Designing a minibinder against RuvA

The target is RuvA, a subunit of the bacterial complex that drives Holliday junction branch migration.

Target sequence: MYEFISGEVADRTGTAVILDVGGVGYELIAPLGAAFPAKGSRAKVFTHFSVREDHQTLYGFPRREDRDLFRILLRVRGVGPSMALGILSGLSADDLTRAVVQEDLKALTRIKGVGKKTGEQILLDLRDKTALLAAVSGDMATVVTTTPDAPTTSSNVADAVTALISIGYSEKEAAKSVEKAAKDVGEEDLEALVRAAMRA

Starting binder, 79 residues with three helices: GPPATQADIENLQGKVTVAAMKAKDAPTTRIRIPFAKQAEGLLKNHLKKYRVSKRMRRQYQQVRRNLRQVIEFYEDSVQ

Predicted structure:
């Protein structure tokens, strides 16, 4: 519906900003202490429009990343708008992502209003969404980058390539030599792989 | 299908990265969707066209799952 609203900051409270857009005052509900420009300055505020049967609320965020993270938090069972705003008031996007990746319940429960049950639900619902969390933080490189498999022969291939580069092979030469060697001796023994790749 | 060459792999990775960056830099959530779908489609088409190792197939399929999750989120966000 609304991606963002741009206008003059007409008023600020701790939990809201009022934007004057051509004489229309929009009230945008925001995380406590959100970093909006000062009264009288122009702002571009990223929005989430919540429509219920009997009321409508605009939520506003200084950054697109914060707005998108708010939407992700709303998908967590037991997390409504007030709690999502509270989480974003107490924890940066990077810190939330880190807490999810590290399964750090204590980082979540330090937030006022987030108890053990809610913290556990956040970790549970987000544990398989780390690529989504990276995407909303602007790290699309992580989303499209292949990840290494479990510590296996592929780890040894990468290490062998690095070893050959360290002794003077070009990246292309190292990759080709290790690939050929892996067909000959397998990938399970790093030292054998490196030795074979050097063509003794 | 034929095995992918190193040039085919580098071409795929370059095109997927460009599409992902276009999705990242898009001015609205609605505009992100076709670029994210383009990135996912490039991987899908590569796997259909070429024979790749079991390891690379698994990695590309994981990237596709990640992109579909992102696409679903964007689509839900614009409804």
């Amino acid at each position: 519906m609304y991606e963002f609203i741009s206008g003059e900051v007409a008023d600020r409270t701790g939990t809201a900003v009022i934007l004057d857009v051509g004489g229309v005052g929009y009230e945008l509900i925001a995380p406590l202490g959100a970093a909006f420009p000062a009264k009288g300055s122009r702002a571009k505020v990223f929005t989430h429009f919540s429509v219920r049967e009997d009321h409508q609320t605009l939520y506003g965020f200084p950054r697109r990343e914060d707005r998108d993270l708010f939407r992700i938090l709303l998908r967590v069972r037991g997390v409504g708008p007030s709690m999502a705003l509270g989480i974003l008031s107490g924890l940066s996007a990077d810190d939330l992502t880190r807490a999810v990746v590290q399964e750090d319940l204590k980082a979540l429960t330090r937030i006022k209003g987030v108890g053990k049950k809610t913290g556990e639900q956040i970790l549970l619902d987000l544990r398989d969404k780390t690529a989504l969390l990276a995407a909303v933080s602007g790290d699309m490189a992580t989303v499209v980058t292949t990840t290494p498999d479990a510590p296996t022969t592929s780890s040894n291939v990468a290490d062998a390539v690095t070893a050959l580069i360290s002794i003077g092979y070009s990246e292309k030469e190292a990759a080709k030599s290790v690939e050929k060697a892996a067909k000959d001796v397998g990938e399970e023994d790093l030292e054998a792989l490196v030795r074979a790749a050097m063509r003794a | 299908g034929p095995p992918a060459t190193q040039a085919d792999i580098e071409n795929l990775q370059g095109k997927v990265t460009v599409a992902a960056m276009k999705a990242k830099d898009a001015p609205t959530t609605r505009i992100r969707i076709p670029f994210a779908k383009q990135a996912e489609g490039l991987l899908k088409n590569h796997l259909k066209k070429y024979r790749v190792s079991k390891r690379m197939r698994r990695q590309y399929q994981q990237v596709r799952r990640n992109l579909r999750q992102v696409i679903e989120f964007y689509e839900d966000s614009v409804q």

The site on RuvA includes Glu3, a charged helix bearing Arg64, Asp68, Arg71 and Arg75, a largely nonpolar stretch from Ala131 to Val144, and a loop from Thr145 to Asp149. All structures and effects here come from comparing predicted interfaces, and none is measured. Each variant mutates the best binder so far, called the parent sequence.

1. What does R32W do, given that Arg32 in binder helix 2 forms a salt bridge with target Asp68 but rests against the like-charged target Arg64? Result: Predicted binding is greatly reduced, and the parent sequence stays. The variant cannot be placed reliably, which suggests that the salt bridge outweighs any repulsion, or that tryptophan is too bulky here.

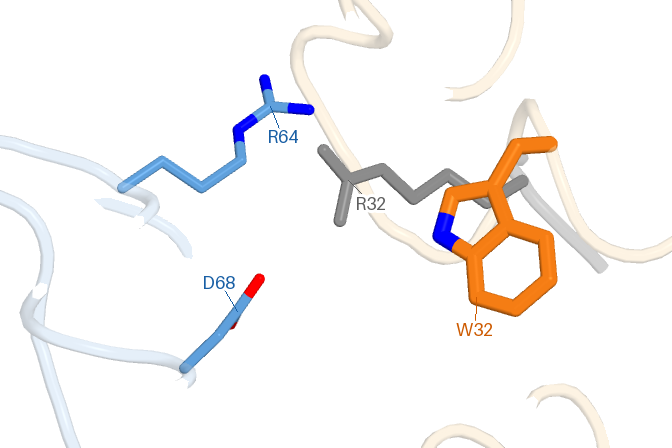
R32W near target Arg64 and Asp68, with the old side chain gray, the new one orange and target residues blue. Throughout, dashed lines are the polar contacts of just the one model drawn; only those that persist from model to model count as bonds in the text.

2. Do I9L and N11D matter, when neither helix 1 residue has a steady target contact? Result: The modelled interface improves, and this becomes the parent sequence. Neither new side chain engages RuvA, but binder Gln13 gains hydrogen bonds to target Val144 and Thr146. The effect is probably indirect and cannot be assigned to either mutation.

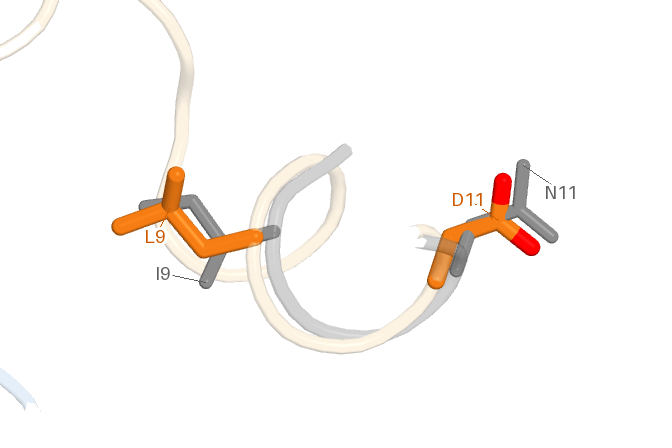
I9L and N11D, with no target residue near enough to draw.

3. What follows from K22R and Q59R, where binder Lys22 has no regular partner and Gln59 touches target Thr146 and hydrogen bonds to the Thr147 backbone? Result: Predicted binding is essentially unchanged, so neither is kept. Arg59 bonds to the target Thr145 backbone instead, while binder Ser53 and Arg55 lose polar links to the same loop. Gains and losses may cancel.

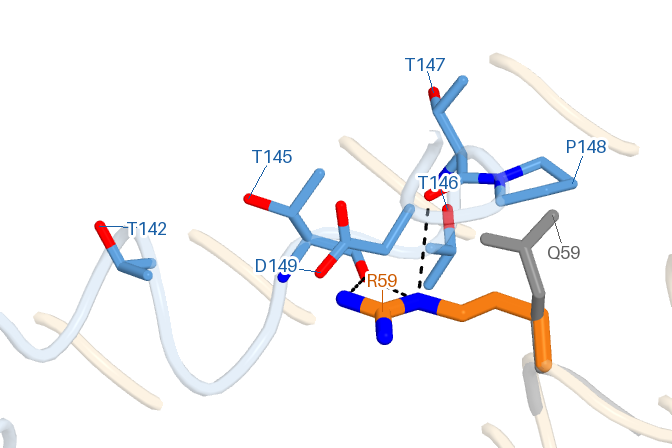
Q59R beside the target loop from Thr145 to Asp149.

4. How do A23G and F73I fare, when binder Ala23 grazes target Met140 and Phe73 nestles among target Asp68, Arg71, Ile72, Arg75, Leu132 and Val136? Result: The pair is strongly disfavored by the calculation and dropped. No dependable pose emerges. Isoleucine may underfill the ring's space and glycine may loosen helix 1, but their effects are not separated.

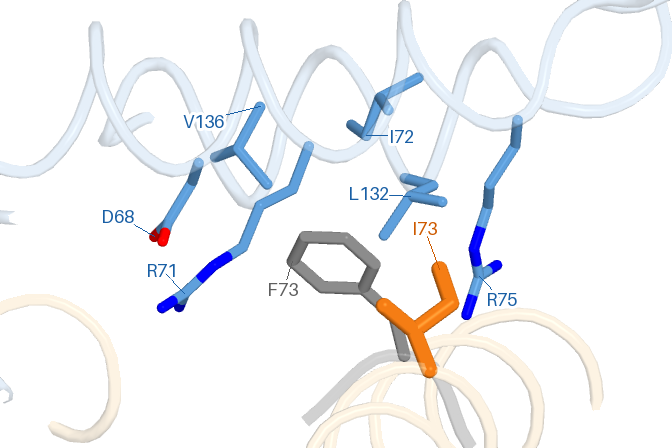
F73I among target Asp68, Arg71, Ile72, Arg75, Leu132 and Val136.

5. What happens with M21R, which replaces a helix 1 methionine lying against target Met140 and Ala141? Result: The modelled interface deteriorates, and Met21 stays. The binder shifts, with Arg21 reaching target Asn156, Asp159 and Leu190, and binder Gln13 loses its hydrogen bonds. A charge probably suits the original nonpolar patch poorly.

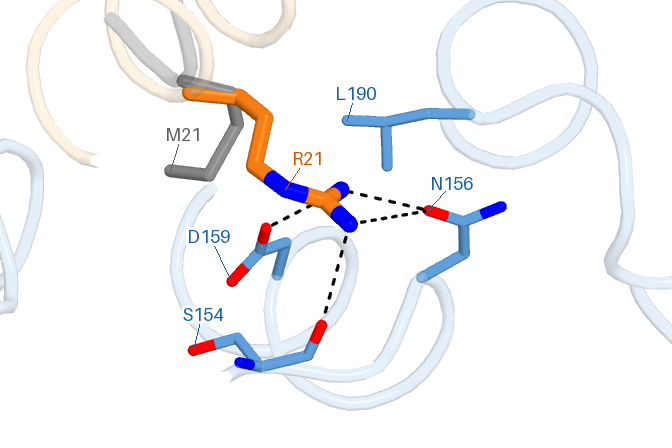
M21R with target Ser154, Asn156, Asp159 and Leu190.

6. What is the effect of Q13V, where the helix 1 glutamine hydrogen bonds to the target backbone at Val144 and Thr146, and to that threonine's side chain? Result: It is computed to be unfavorable and is not kept. Val13 makes no lasting contact, and the pose moves, likely because valine has no polar group to replace the amide.

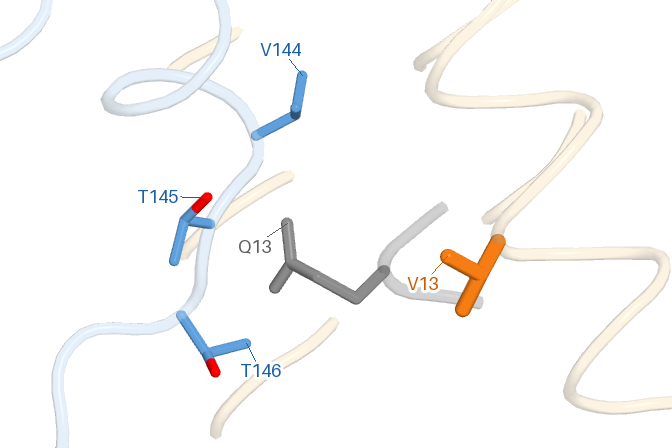
Q13V beside target Val144, Thr145 and Thr146.

7. How does Q13L fare, putting a longer nonpolar side chain in place of the same hydrogen-bonding glutamine? Result: Predicted binding is sharply reduced, and Gln13 remains. Leu13 meets target Met198 in a shifted pose, while binder Val16 and Ala20 leave target Val144. Both substitutions suggest that the amide holds helix 1 in register.

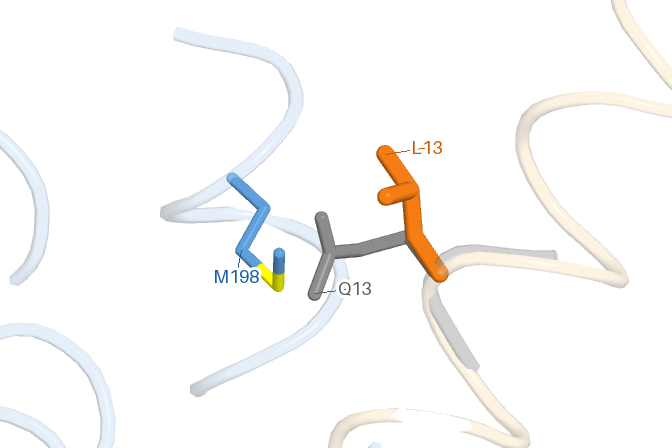
Q13L with target Met198.

8. What do T29K and Q69E do, when binder Thr29 hydrogen bonds to target Glu3, and binder Gln69 bonds to the target Asp128 backbone while touching Lys129 and Leu132? Result: The modelled interface deteriorates severely, and both are discarded. Glu69 forms a salt bridge with target Lys129, but Lys29 finds no stable partner and the binder moves. One new charge pair apparently cannot replace the lost hydrogen bonds.

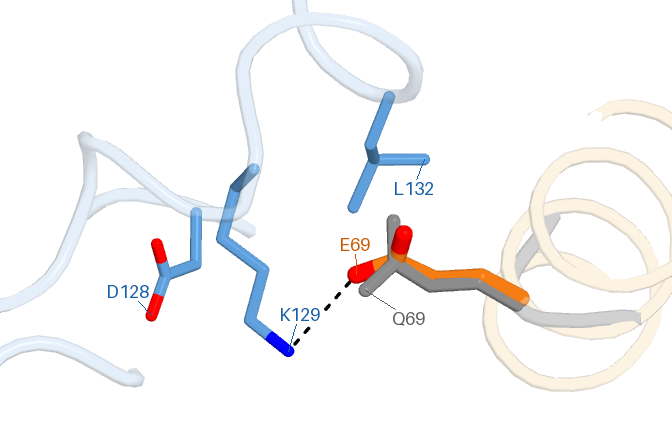
Q69E with target Asp128, Lys129 and Leu132.

9. What comes of A36Y, at a helix 2 alanine with no steady target contact? Result: The mutation is favored by the calculation and joins the parent sequence. Tyr36 lies against target Met140, and binder Tyr74 gains a hydrogen bond to target Asp68. The ring plausibly fills a gap that alanine cannot span, and aromatic rings pair well with methionine.

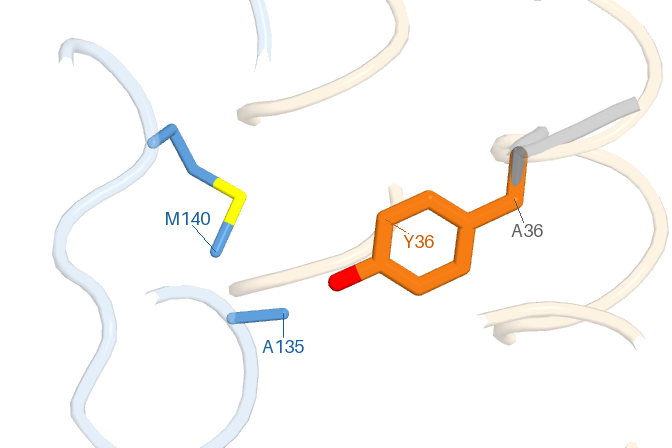
A36Y with target Ala135 and Met140.

10. How do V63M and N66D affect helix 3, where Val63 touches target Val144 and Asn66 touches target Ala131? Result: They are computed to be highly unfavorable and are dropped. Met63 only brushes target Val143 and Val144, Asp66 still meets Ala131, and binder Met21 and Lys24 lose target Met140. Either the added length or the new charge could be responsible.

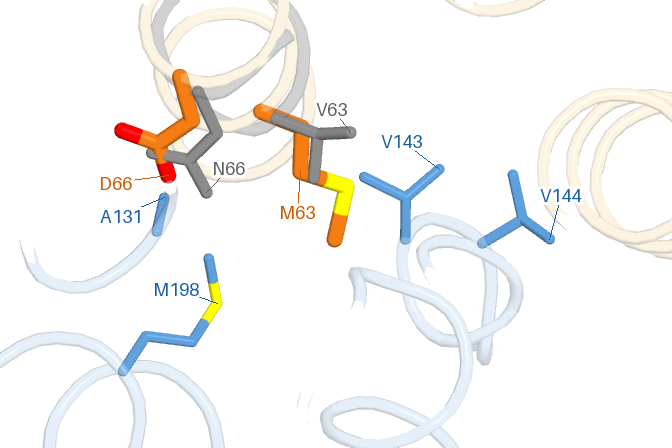
V63M and N66D with target Ala131, Val143, Val144 and Met198.

11. What does N66M do alone, replacing that asparagine beside target Ala131? Result: Predicted binding is much reduced, so Asn66 stays. Met66 adds a contact with target Val143, but binder Gln13 loses its bonds to the target backbone and binder Ala20 leaves target Val144. The longer side chain may disturb how this target segment sits against helix 1.

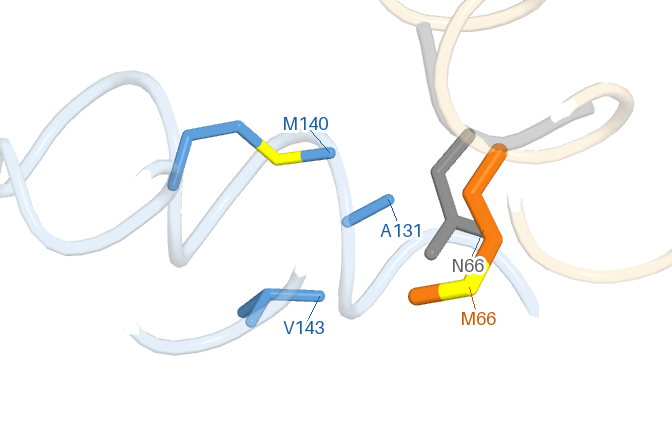
N66M with target Ala131, Met140 and Val143.

12. What about D25R and S77E, when binder Asp25 has no consistent contact and Ser77 rests on target Arg71? Result: The variant is heavily disfavored by the calculation and set aside. Glu77 forms salt bridges with target Arg71 and Arg75, yet the pose shifts and binder Gln13 lets go of the target backbone. The displacement seems to cost more than the bridges provide.

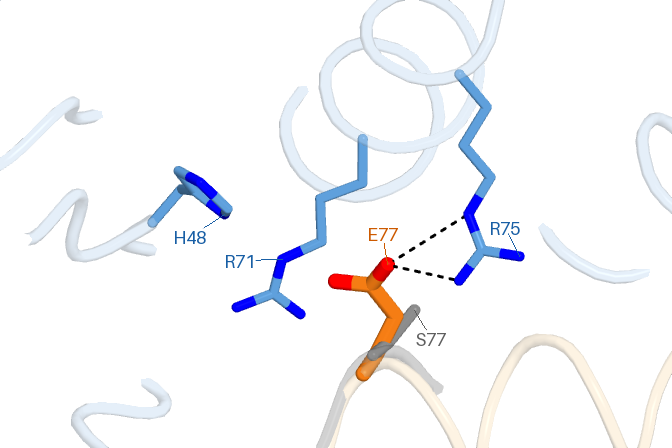
S77E with target His48, Arg71 and Arg75.

13. What follows from A20Y and L67V, where binder Ala20 sits against target Met140 and Val144, and binder Leu67 skims target Val143 and Val144? Result: The modelled interface deteriorates greatly, and neither is kept. Tyr20 retains only Met140, which Val67 just reaches, and binder Gln13 and Val16 lose their hold on Val144. Tyrosine may wedge the surfaces apart, though L67V could contribute.

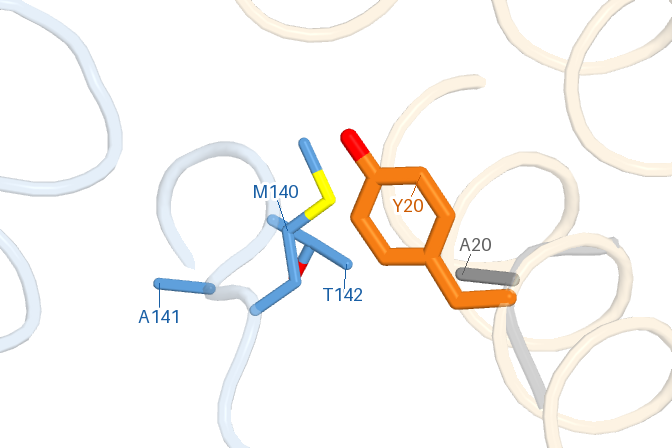
A20Y with target Met140, Ala141 and Thr142.

14. How do D25R and V63M behave together, replacing the binder's unengaged Asp25 and the valine on target Val144? Result: Predicted binding is steeply reduced, and the parent sequence stands. Arg25 pairs with target Asp159, Met63 meets target Ile167, and helix 1 moves onto target Leu190, Val194 and Met198. This other surface appears to be a poor substitute.

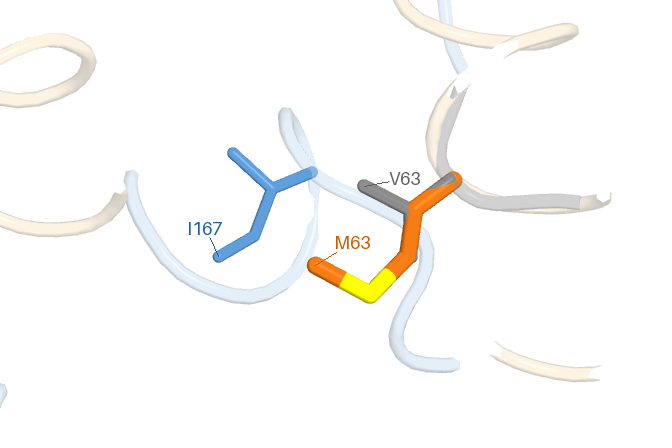
V63M with target Ile167.

15. What happens when M21R joins S77E, changing residues that touch target Met140 and Arg71, respectively? Result: The combination is computed to be unfavorable and is not adopted. Glu77 again bridges target Arg71 and Arg75, but binder Glu72 loses its own bridge to Arg75, and Arg21 has no steady partner. The glutamates may compete, and losing the methionine contact probably hurts as before.

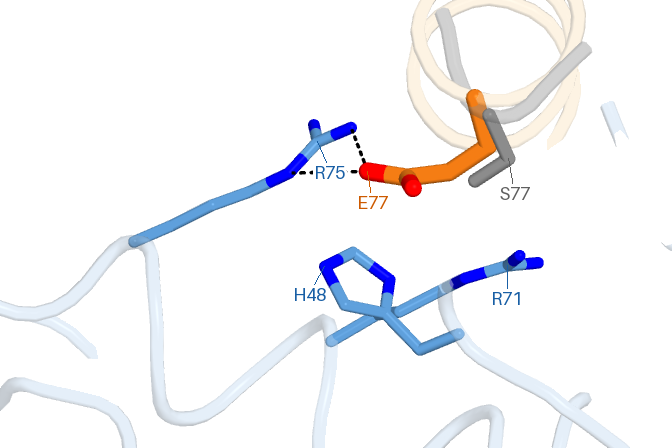
S77E beside target His48, Arg71 and Arg75.

16. What do Y60L and R68L do in helix 3, where Tyr60 leans on target Thr146 and Arg68 has no regular target contact? Result: Predicted binding is about the same, and the parent sequence is retained. Leu60 hardly reaches Thr146, Leu68 stays unengaged, and binder Gln13 and Ser53 lose hydrogen bonds. The contacts do not explain why this costs so little.

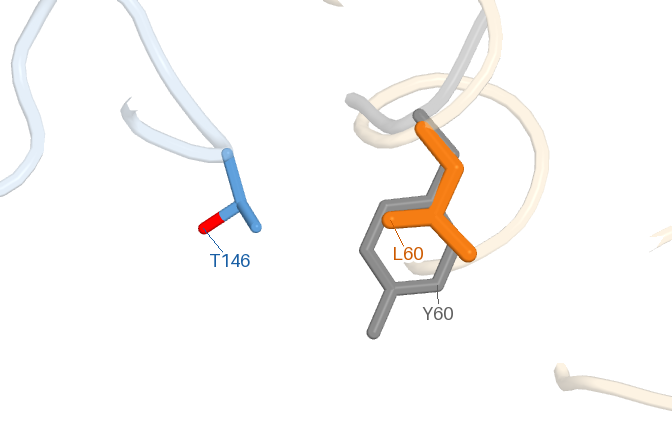
Y60L with target Thr146.

The best design is variant 9, which carries I9L, N11D and A36Y. Its interface is confidently modelled, and predicted binding is greatly improved over the start.

Final sequence: GPPATQADLEDLQGKVTVAAMKAKDAPTTRIRIPFYKQAEGLLKNHLKKYRVSKRMRRQYQQVRRNLRQVIEFYEDSVQ

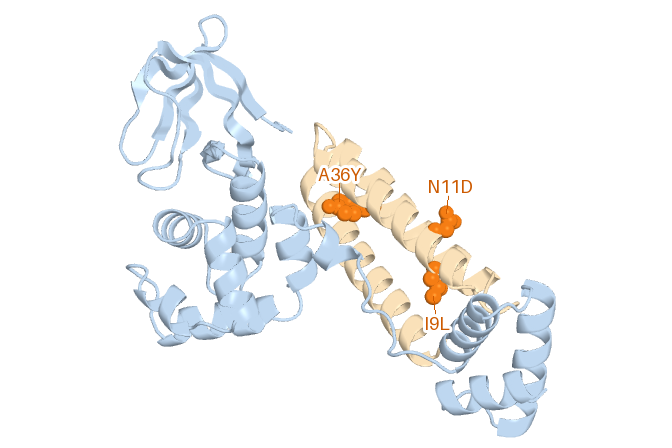
The final complex, with the target pale blue, the binder pale orange and the mutated side chains as orange spheres.

The predictions favor a close nonpolar fit around target Met140 and Val144, with compact binder residues at 16, 20 and 63, methionine at 21 and tyrosine at 36. Binder Val70 and Phe73 cover target Leu132, and the ring also reaches the charged helix. Leu9 and Asp11 are favored as a pair, apparently indirectly.

Around this core, the predictions favor polar partners: binder Gln13 for the target backbone at Val144 and Thr146, and binder Arg32 for target Asp68. Single mutations support both, as well as keeping binder Asn66. Binder Thr29 and Gln69 add hydrogen bonds, and Glu72 and Asp76 pair with target Arg75, though none of these is tested alone.

The calculations argue against nonpolar residues at binder position 13, arginine at 21, tryptophan at 32 and methionine at 66. Paired mutations also caution against enlarging 20 or 63 and shrinking 73. In these models, a new salt bridge does not pay when established contacts are lost along the way.